# Substitutions in a minibinder against a DUF721 domain-containing protein

The target was a DUF721 domain-containing protein from the Bacteroidota/Chlorobiota group, possibly a single domain of the full protein.

Target sequence: MTSNNENSLKDVLQMLFDSYGWTEKMDGIRVVNLWEKVVGGIIAKHTTNKYVKDGIFYVAVDSSVLRNELYMKRSSIVKELNDEMGKKVIKEIIFN

Its site lay mainly along helices near the N-terminus, where leucine, aromatic and methionine side chains sat among charged residues. The binder was an 88-residue protein with four helices.

Starting binder sequence: SEEEEAELEELFARLSPAGKRRFAKEARDFIKEMFRDYLGVDADEMVRDPGFQLSEEQLKNFAKMIREMPRKLKRFERRALKRLLRQQ

A model of the two together, with the target as the first chain:
Amino acid sequence: MTSNNENSLKDVLQMLFDSYGWTEKMDGIRVVNLWEKVVGGIIAKHTTNKYVKDGIFYVAVDSSVLRNELYMKRSSIVKELNDEMGKKVIKEIIFN
Amino acid sequence: SEEEEAELEELFARLSPAGKRRFAKEARDFIKEMFRDYLGVDADEMVRDPGFQLSEEQLKNFAKMIREMPRKLKRFERRALKRLLRQQ
Repeated sequence: MTSNNENSLKDVLQMLFDSYGWTEKMDGIRVVNLWEKVVGGIIAKHTTNKYVKDGIFYVAVDSSVLRNELYMKRSSIVKELNDEMGKKVIKEIIFN
Repeated sequence: SEEEEAELEELFARLSPAGKRRFAKEARDFIKEMFRDYLGVDADEMVRDPGFQLSEEQLKNFAKMIREMPRKLKRFERRALKRLLRQQ
């Protein structure tokens, strides 16, 4: 990075996390780790895969009944996850 | 604290441009070391792999890393800034 700008310490550290993609990746992992807290242990036990990419939370569930129930609640789940993060990390959740 | 953050900003502001560049390199290396220490992973490889997943044990260690990172990062900042200032 060619730098003629005088940045603060906070700016430099934030730029490191952002430019290396660490912020987005860490936020995604934190959202994944919050899944059980938001949906409870029974749903978490039926979750077979989960990850975040490009602001979308992908969740695979092995019960079609639970999957349908989760789909109906998707907006509430997104809101709760973002509230727990204190910022908007995910914009959408997709159940497979 | 706000007082500690202001002190660290003052120290950083006193660095030469070369000192600031060296600090940024050392900060990058420190953060990568945290990923290795807590998770056993290369942070750059983690970012490049869209299907990257952590084991349940690694997820617990990740939560610990996130919780402890502010304190450890500030300790690193203070030590690195004071050392670099002495060297210039």

All structures and binding effects described here were inferred by computation, and none was measured. Each step was built on the best design so far and compared with it.

## 1. G51N and E77S

Binding was examined for the G51N/E77S variant, and the predicted result was a gain over the starting design. Binder position 51, in a loop, had no lasting target contact as either Gly or Asn. In helix 4, Glu77 had rested against the target's Leu13, which Ser77 only grazed. Removing a carboxylate from beside a leucine may have helped, but neither substitution was tested alone. Both were carried forward.

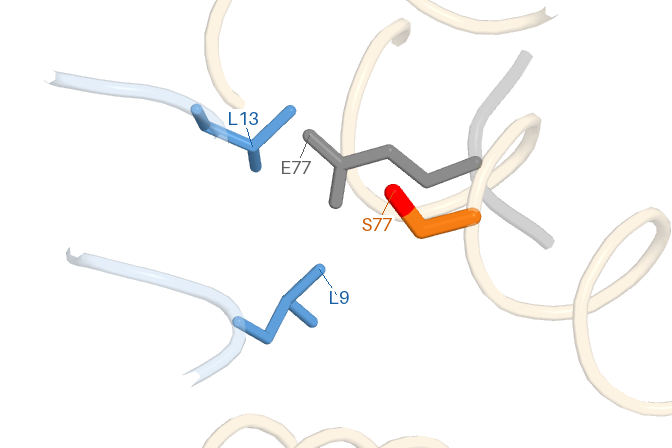
E77S near target Leu9 and Leu13, with the old side chain gray, the new one orange and target residues blue. Dashes in these pictures mark polar contacts in a single prediction; the text counts only contacts that most of the models share.

## 2. E9A and S77D

Bearing E9A and S77D, the binder was predicted to bind far less strongly. Glu9 in helix 1 had lain against the target's Ser8 and Leu9 and hydrogen-bonded to the backbone of Leu9 and Lys10. The variant could not be placed reliably on the target. Alanine cannot make those side-chain hydrogen bonds, and Asp77 would return a charge to the vicinity of target Leu13, so either could have contributed. Both were discarded.

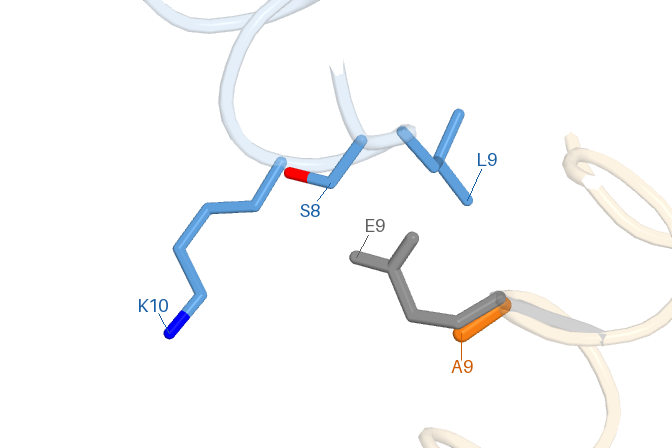
E9A with target Ser8, Leu9 and Lys10, the variant laid onto the earlier design's pose.

## 3. F35M and L73Y

Binding was evaluated for F35M with L73Y, which hurt it in the prediction. Phe35 in helix 2 had touched the target's Trp22 and Met26, whereas Met35 reached only Trp22. In helix 4, Leu73 had met target Phe17; Tyr73 instead contacted Leu9 and Leu13 and hydrogen-bonded to the Leu9 backbone. Binder Arg28 also lost its hydrogen bond to target Tyr20. The new contacts apparently did not repay the losses, and the pair was dropped.

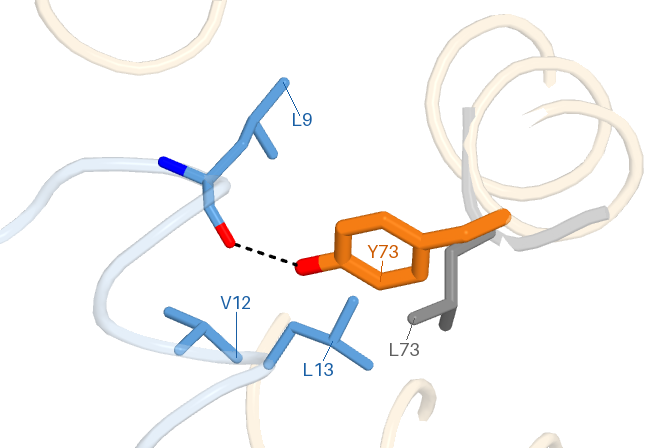
L73Y with target Leu9, Val12 and Leu13, the old binder laid onto the new pose.

## 4. L8I, F62L and S77T

When introduced together, L8I, F62L and S77T impaired predicted binding. No dependable complex emerged, so the new contacts were unknown. Binder Leu8 and Ser77 had only brushed the target, while Phe62 in helix 4 had leaned on its Met26 and Arg30. Losing that broad ring was a plausible but unproven cause. None was kept.

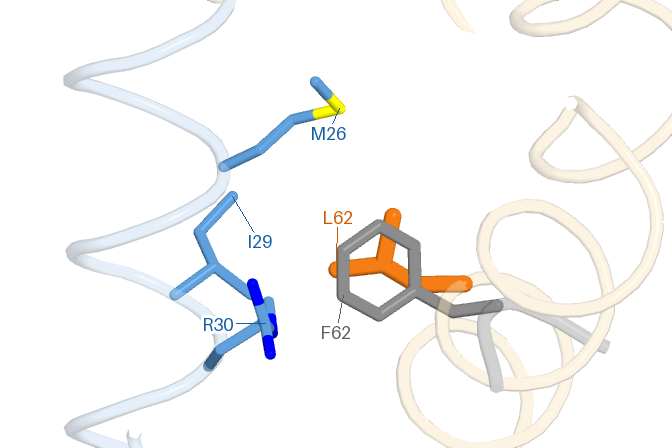
F62L with target Met26, Ile29 and Arg30.

## 5. F52L and L54A

For the F52L/L54A variant, the computed result was a loss relative to the best design so far. Both binder loop residues had touched the target's Ile29. Leu52 retained it and added Lys25, but the small Ala54 scarcely reached Ile29 or Asn33. Elsewhere, binder Ile31 and Lys32 left target Phe17 and Trp22, respectively. Thinner hydrophobic coverage may have explained the loss, and the pair was set aside.

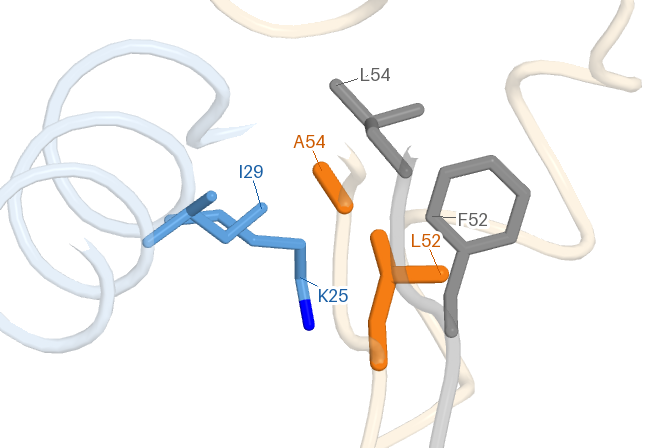
F52L and L54A with target Lys25 and Ile29.

## 6. F35Y and P50Q

Bearing F35Y and P50Q, the binder was expected to bind less strongly. Gln50 in the binder loop reached the target's Lys53, where Pro50 had only skimmed Lys25. Tyr35 kept target Trp22 but lost Met26, as Met35 had. The repetition suggested that phenylalanine fitted this nonpolar spot better, although both replacements came with another change. Neither substitution was retained.

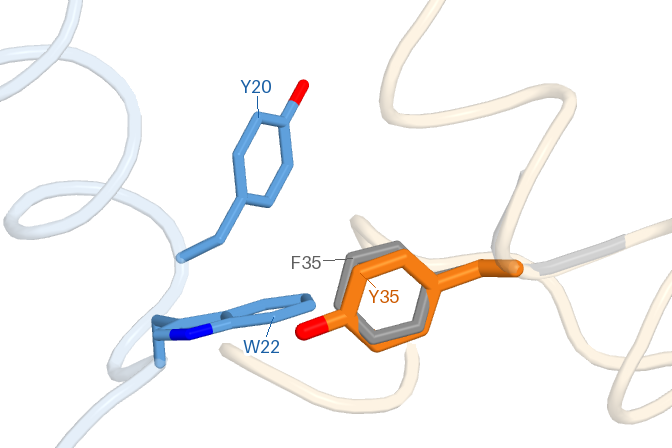
F35Y with target Tyr20 and Trp22, the old binder laid onto the new pose.

## 7. R28N, D49Y and F52L

Binding was evaluated for R28N, D49Y and F52L, which together weakened it in the model. Arg28 in helix 2 had stretched along the target's Tyr20 and Trp22, hydrogen-bonding to Tyr20. In the binder loop, Asp49 had made a backbone hydrogen bond with target Lys25, and Phe52 had touched Ile29. The variant's position was too uncertain to read contacts from. Asparagine may have been too short to cover the aromatic rings, but the cause was unresolved. All were dropped.

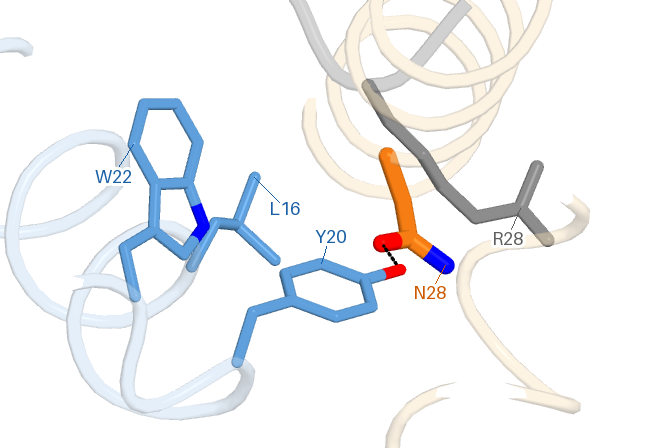
R28N with target Leu16, Tyr20 and Trp22.

## 8. K20R, I66D and L81I

When introduced together, K20R, I66D and L81I greatly improved predicted binding. In helix 2, Arg20 formed a salt bridge with the target's Glu6, where Lys20 had held no stable contact in the preceding design. In helix 4, Asp66 traded the contact of Ile66 with target Met26 for a salt bridge with Arg30, and Ile81 settled against Leu9, which Leu81 had hardly reached.

Binder Gln53 also met target Tyr51, and binder Glu56 paired with Lys50, while a few contacts with target Trp22, Lys25 and Ile29 disappeared. Better charge matching around the hydrophobic surface was a reasonable explanation, though no substitution could be credited alone. All three were carried forward into the new best design so far.

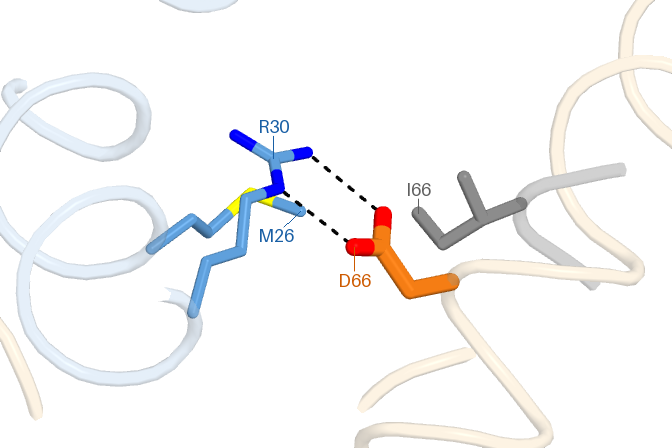
I66D with target Met26 and Arg30.

## 9. L8Y and L59V

The L8Y/L59V variant showed a predicted loss in binding. Tyr8 in helix 1 made only glancing contact with the target's Leu9, against which Leu8 had fitted. In helix 4, Val59 kept a backbone hydrogen bond with target Asn33 but lost the packing of Leu59 against Val32 and Asn33, probably because valine is shorter. The salt bridge from binder Glu56 to target Lys50 also vanished. The pair was discarded.

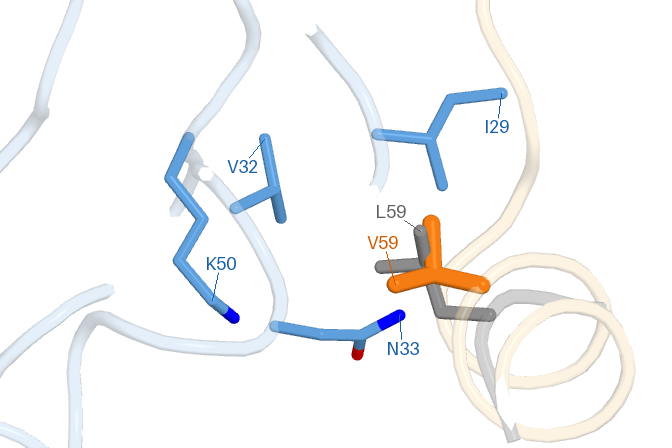
L59V with target Ile29, Val32, Asn33 and Lys50.

## 10. F23L and P50W

Bearing F23L and P50W, the binder bound with about unchanged predicted strength. Phe23 in helix 2 had covered the target's Leu9 and Leu13; Leu23 merely brushed Leu9, and binder Ile81 lost that residue too. In the loop, Trp50 lay against target Lys53, which proline had only grazed. The changes may have offset each other, or each may have mattered little. Neither was adopted.

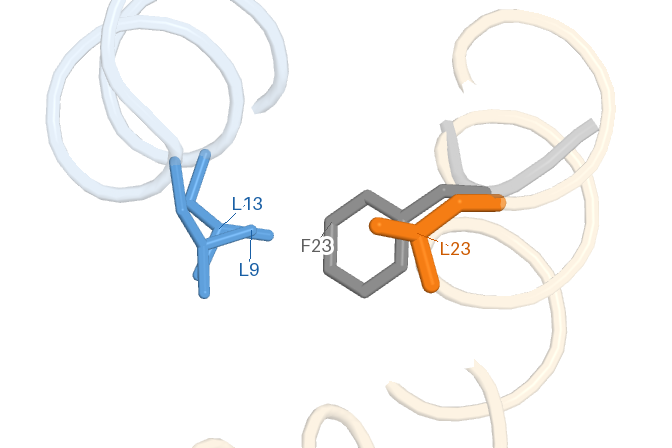
F23L with target Leu9 and Leu13.

## 11. A24S and D66K

Binding was evaluated for A24S with D66K, which hurt it severely in the prediction. Ser24 in helix 2, like alanine, stayed at the fringe of the target. Lys66 touched target Met26 but replaced the salt bridge to Arg30 with a nearby like charge. Binder contacts with target Val32, Lys50 and Tyr51 were also lost. Repulsion from Arg30 was the likeliest cause, and both substitutions were rejected.

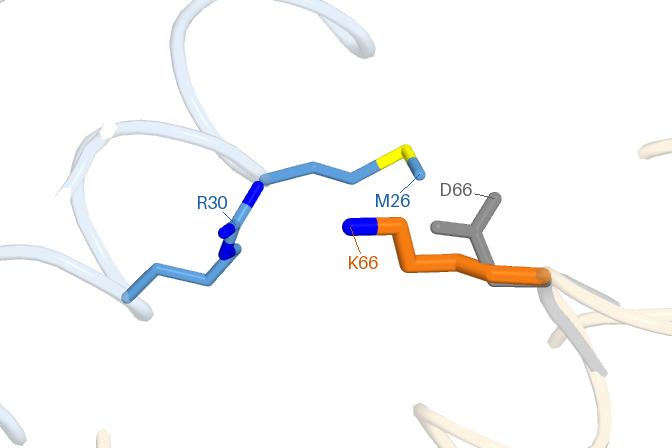
D66K with target Met26 and Arg30, the old binder laid onto the new pose.

## 12. L54W, F62S and M69Y

When introduced together, L54W, F62S and M69Y sharply impaired modelled binding. Trp54 touched the target's Ile29, as leucine had. Ser62 kept Ile29 and gained a hydrogen bond to target Asn33, but gave up Met26. Tyr69 in helix 4 kept target Phe17 and likewise lost Met26. Although binder Met65 now reached that methionine, the result suggested that a small polar residue could not replace the Phe62 ring. None was carried forward.

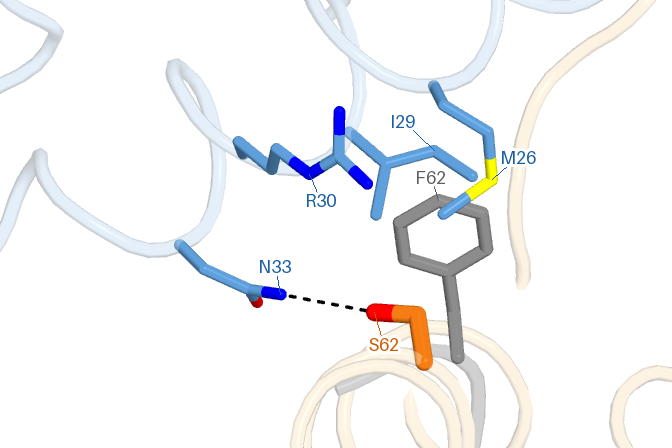
F62S with target Met26, Ile29, Arg30 and Asn33.

## 13. F12A, V47H and L54V

For the F12A/V47H/L54V variant, the computed result was weaker binding. Phe12 in helix 1 had spanned the target's Ser8, Leu9 and Val12, whereas alanine just reached Leu9. His47 in helix 3 lost valine's contact with target Trp22, kept Gly21, and gained hydrogen bonds with Tyr20 and Lys25. Val54 still met target Ile29. Lost nonpolar surface may have outweighed the polar gains, and the set was dropped.

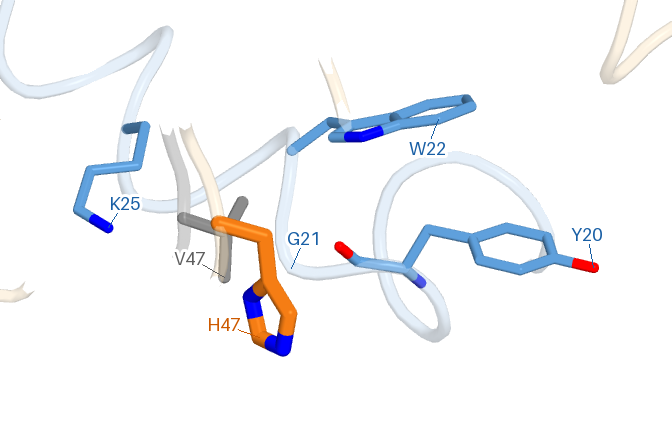
V47H with target Tyr20, Gly21, Trp22 and Lys25.

## 14. F35V, E56A and F62L

Bearing F35V, E56A and F62L, the binder was predicted to bind much less strongly. Val35 touched the target's Trp22 in place of Met26, and Leu62 kept Met26 but lost Ile29. Ala56 in helix 4 could not maintain the salt bridge to target Lys50, and binder Leu59 lost its Val32 contact and Asn33 hydrogen bond. Shrinking both phenylalanines probably loosened the central packing, though the charge loss could not be separated out. All were discarded.

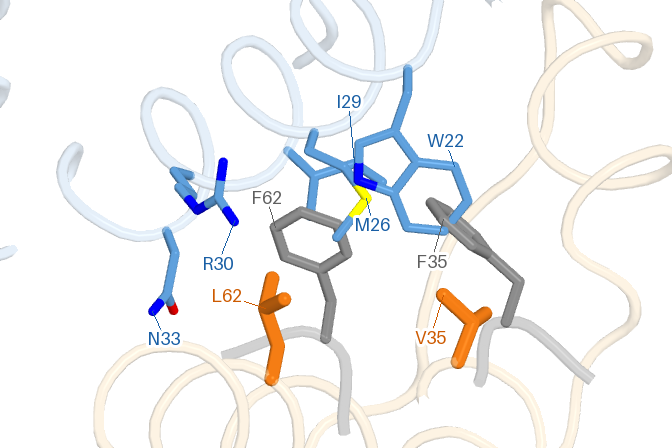
F62L and F35V with target Trp22, Met26, Ile29, Arg30 and Asn33.

## 15. F12Y, R20M and A24E

Binding was evaluated for F12Y, R20M and A24E, which together neither helped nor hurt it appreciably in the model. Tyr12 preserved the ring's contacts with the target's Ser8, Leu9 and Val12. Glu24 reached target Val12, while Met20 lost the salt bridge to Glu6. That bridge therefore seemed dispensable, unless the other changes compensated. The best design so far stayed in place.

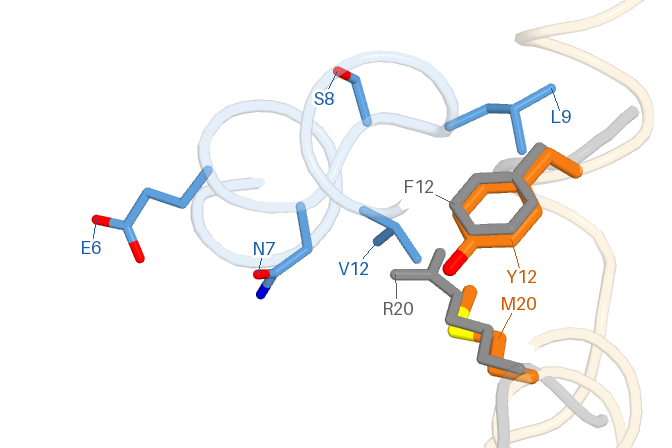
F12Y and R20M with target Glu6, Asn7, Ser8, Leu9 and Val12.

## 16. L8I and R28K

When introduced together, L8I and R28K had little effect on predicted binding. Ile8 sat more loosely against the target's Leu9. Lys28 lost arginine's hydrogen bond to target Tyr20 but still lay along Leu16 and Tyr20, and added Trp22. A long side chain thus appeared to matter more here than the hydrogen bond. The pair was not adopted.

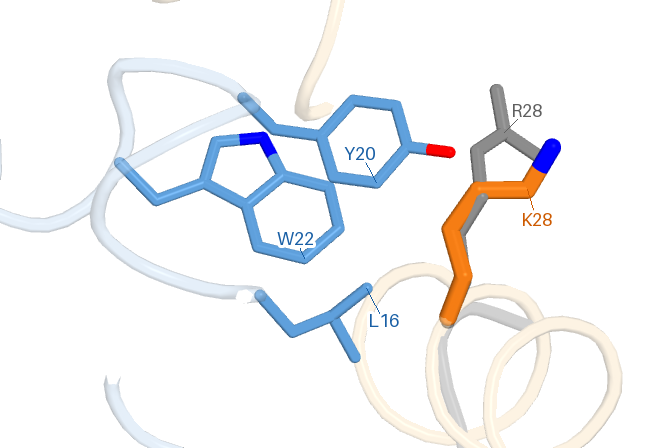
R28K with target Leu16, Tyr20 and Trp22.

## 17. A24K, R28K and M65L

The A24K/R28K/M65L variant showed predicted parity with the best design so far. Lys24 reached the target's Val12, where alanine had only skimmed Leu16, and Lys28 retained just Tyr20. Leu65 in helix 4 lost methionine's faint contact with target Met26. Position 24 had now accepted either charge, which suggested little electrostatic preference there. None was kept.

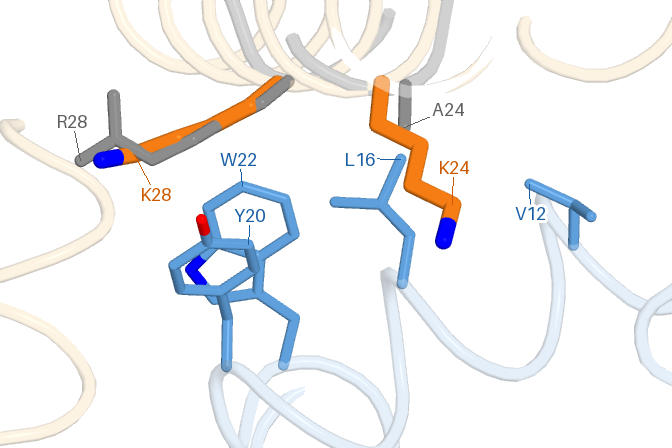
R28K and A24K with target Val12, Leu16, Tyr20 and Trp22.

## 18. F12Y and F23A

Bearing F12Y and F23A, the binder had roughly the same expected affinity. Tyr12 held the target's Ser8 and Leu9 but not Val12, and Ala23 lost both Leu9 and Leu13. Binder Leu73 picked up target Leu13, perhaps compensating. As in step 10, the Phe23 ring seemed less important than its contacts implied. The pair was not retained.

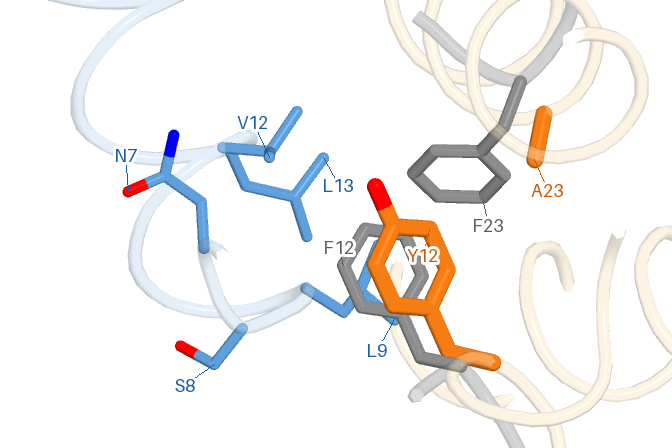
F12Y and F23A with target Asn7, Ser8, Leu9, Val12 and Leu13.

## 19. L8I, A24K and E56Q

Binding was evaluated for L8I, A24K and E56Q, which left it about level in the prediction. Ile8 again loosened from the target's Leu9, and Lys24 again met Val12. Gln56 gave up the salt bridge to target Lys50, while binder Arg20 gained a hydrogen bond to the target's Asn7 backbone. The Lys50 bridge appeared nonessential, pointing toward the phenylalanine replacements as the larger problem in step 14. None was adopted.

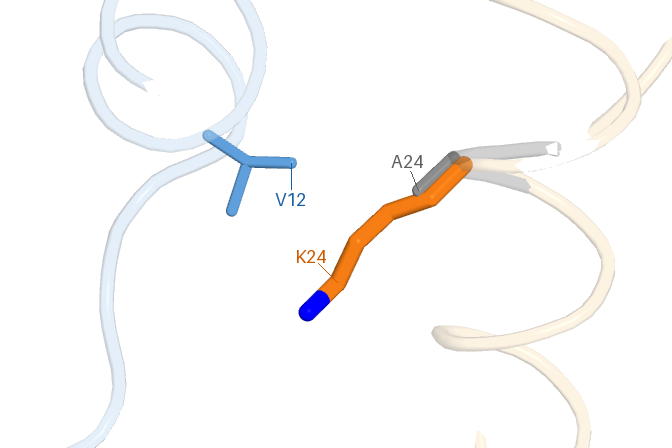
A24K with target Val12.

## The best design and what the target wanted

The best design overall came from step 8 and carried K20R, G51N, I66D, E77S and L81I. It was predicted to bind far better than the start, with a confidently modelled interface.

Final binder sequence: SEEEEAELEELFARLSPAGRRRFAKEARDFIKEMFRDYLGVDADEMVRDPNFQLSEEQLKNFAKMDREMPRKLKRFSRRAIKRLLRQQ

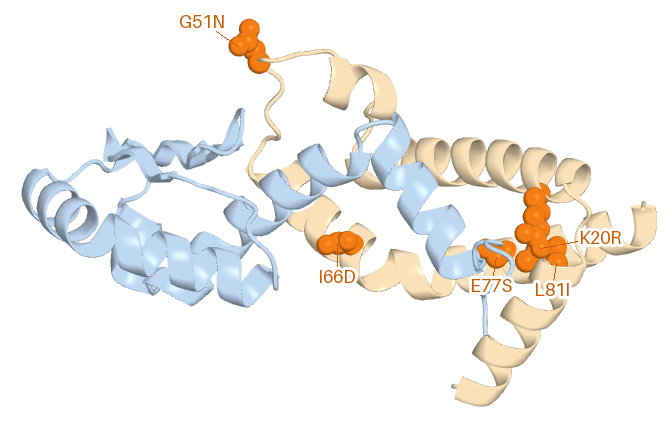
The final complex, with the target pale blue, the binder pale orange and side chains that differ from the start as orange spheres.

Because substitutions came in groups, each preference remained an inference. The predictions favored broad hydrophobic coverage of the target's Phe17, Trp22, Met26 and Ile29. Binder Phe35 and Phe62 appeared central, supported by Ile31, Val47, Leu54, Met69 and Leu73, with Leu59 against target Val32. Near target Leu9, they favored keeping binder Glu9 for its backbone hydrogen bonds and an aromatic ring at position 12.

The clearest charge preference was for Asp at binder position 66, opposite target Arg30. Position 28 suited a long Arg or Lys along target Tyr20, and position 77 fared best as a small, neutral Ser. Positions 20, 23, 24 and 56 were more forgiving. The predictions argued against a positive charge facing Arg30, against replacing Phe35 or Phe62, and against trading hydrophobic packing for isolated hydrogen bonds.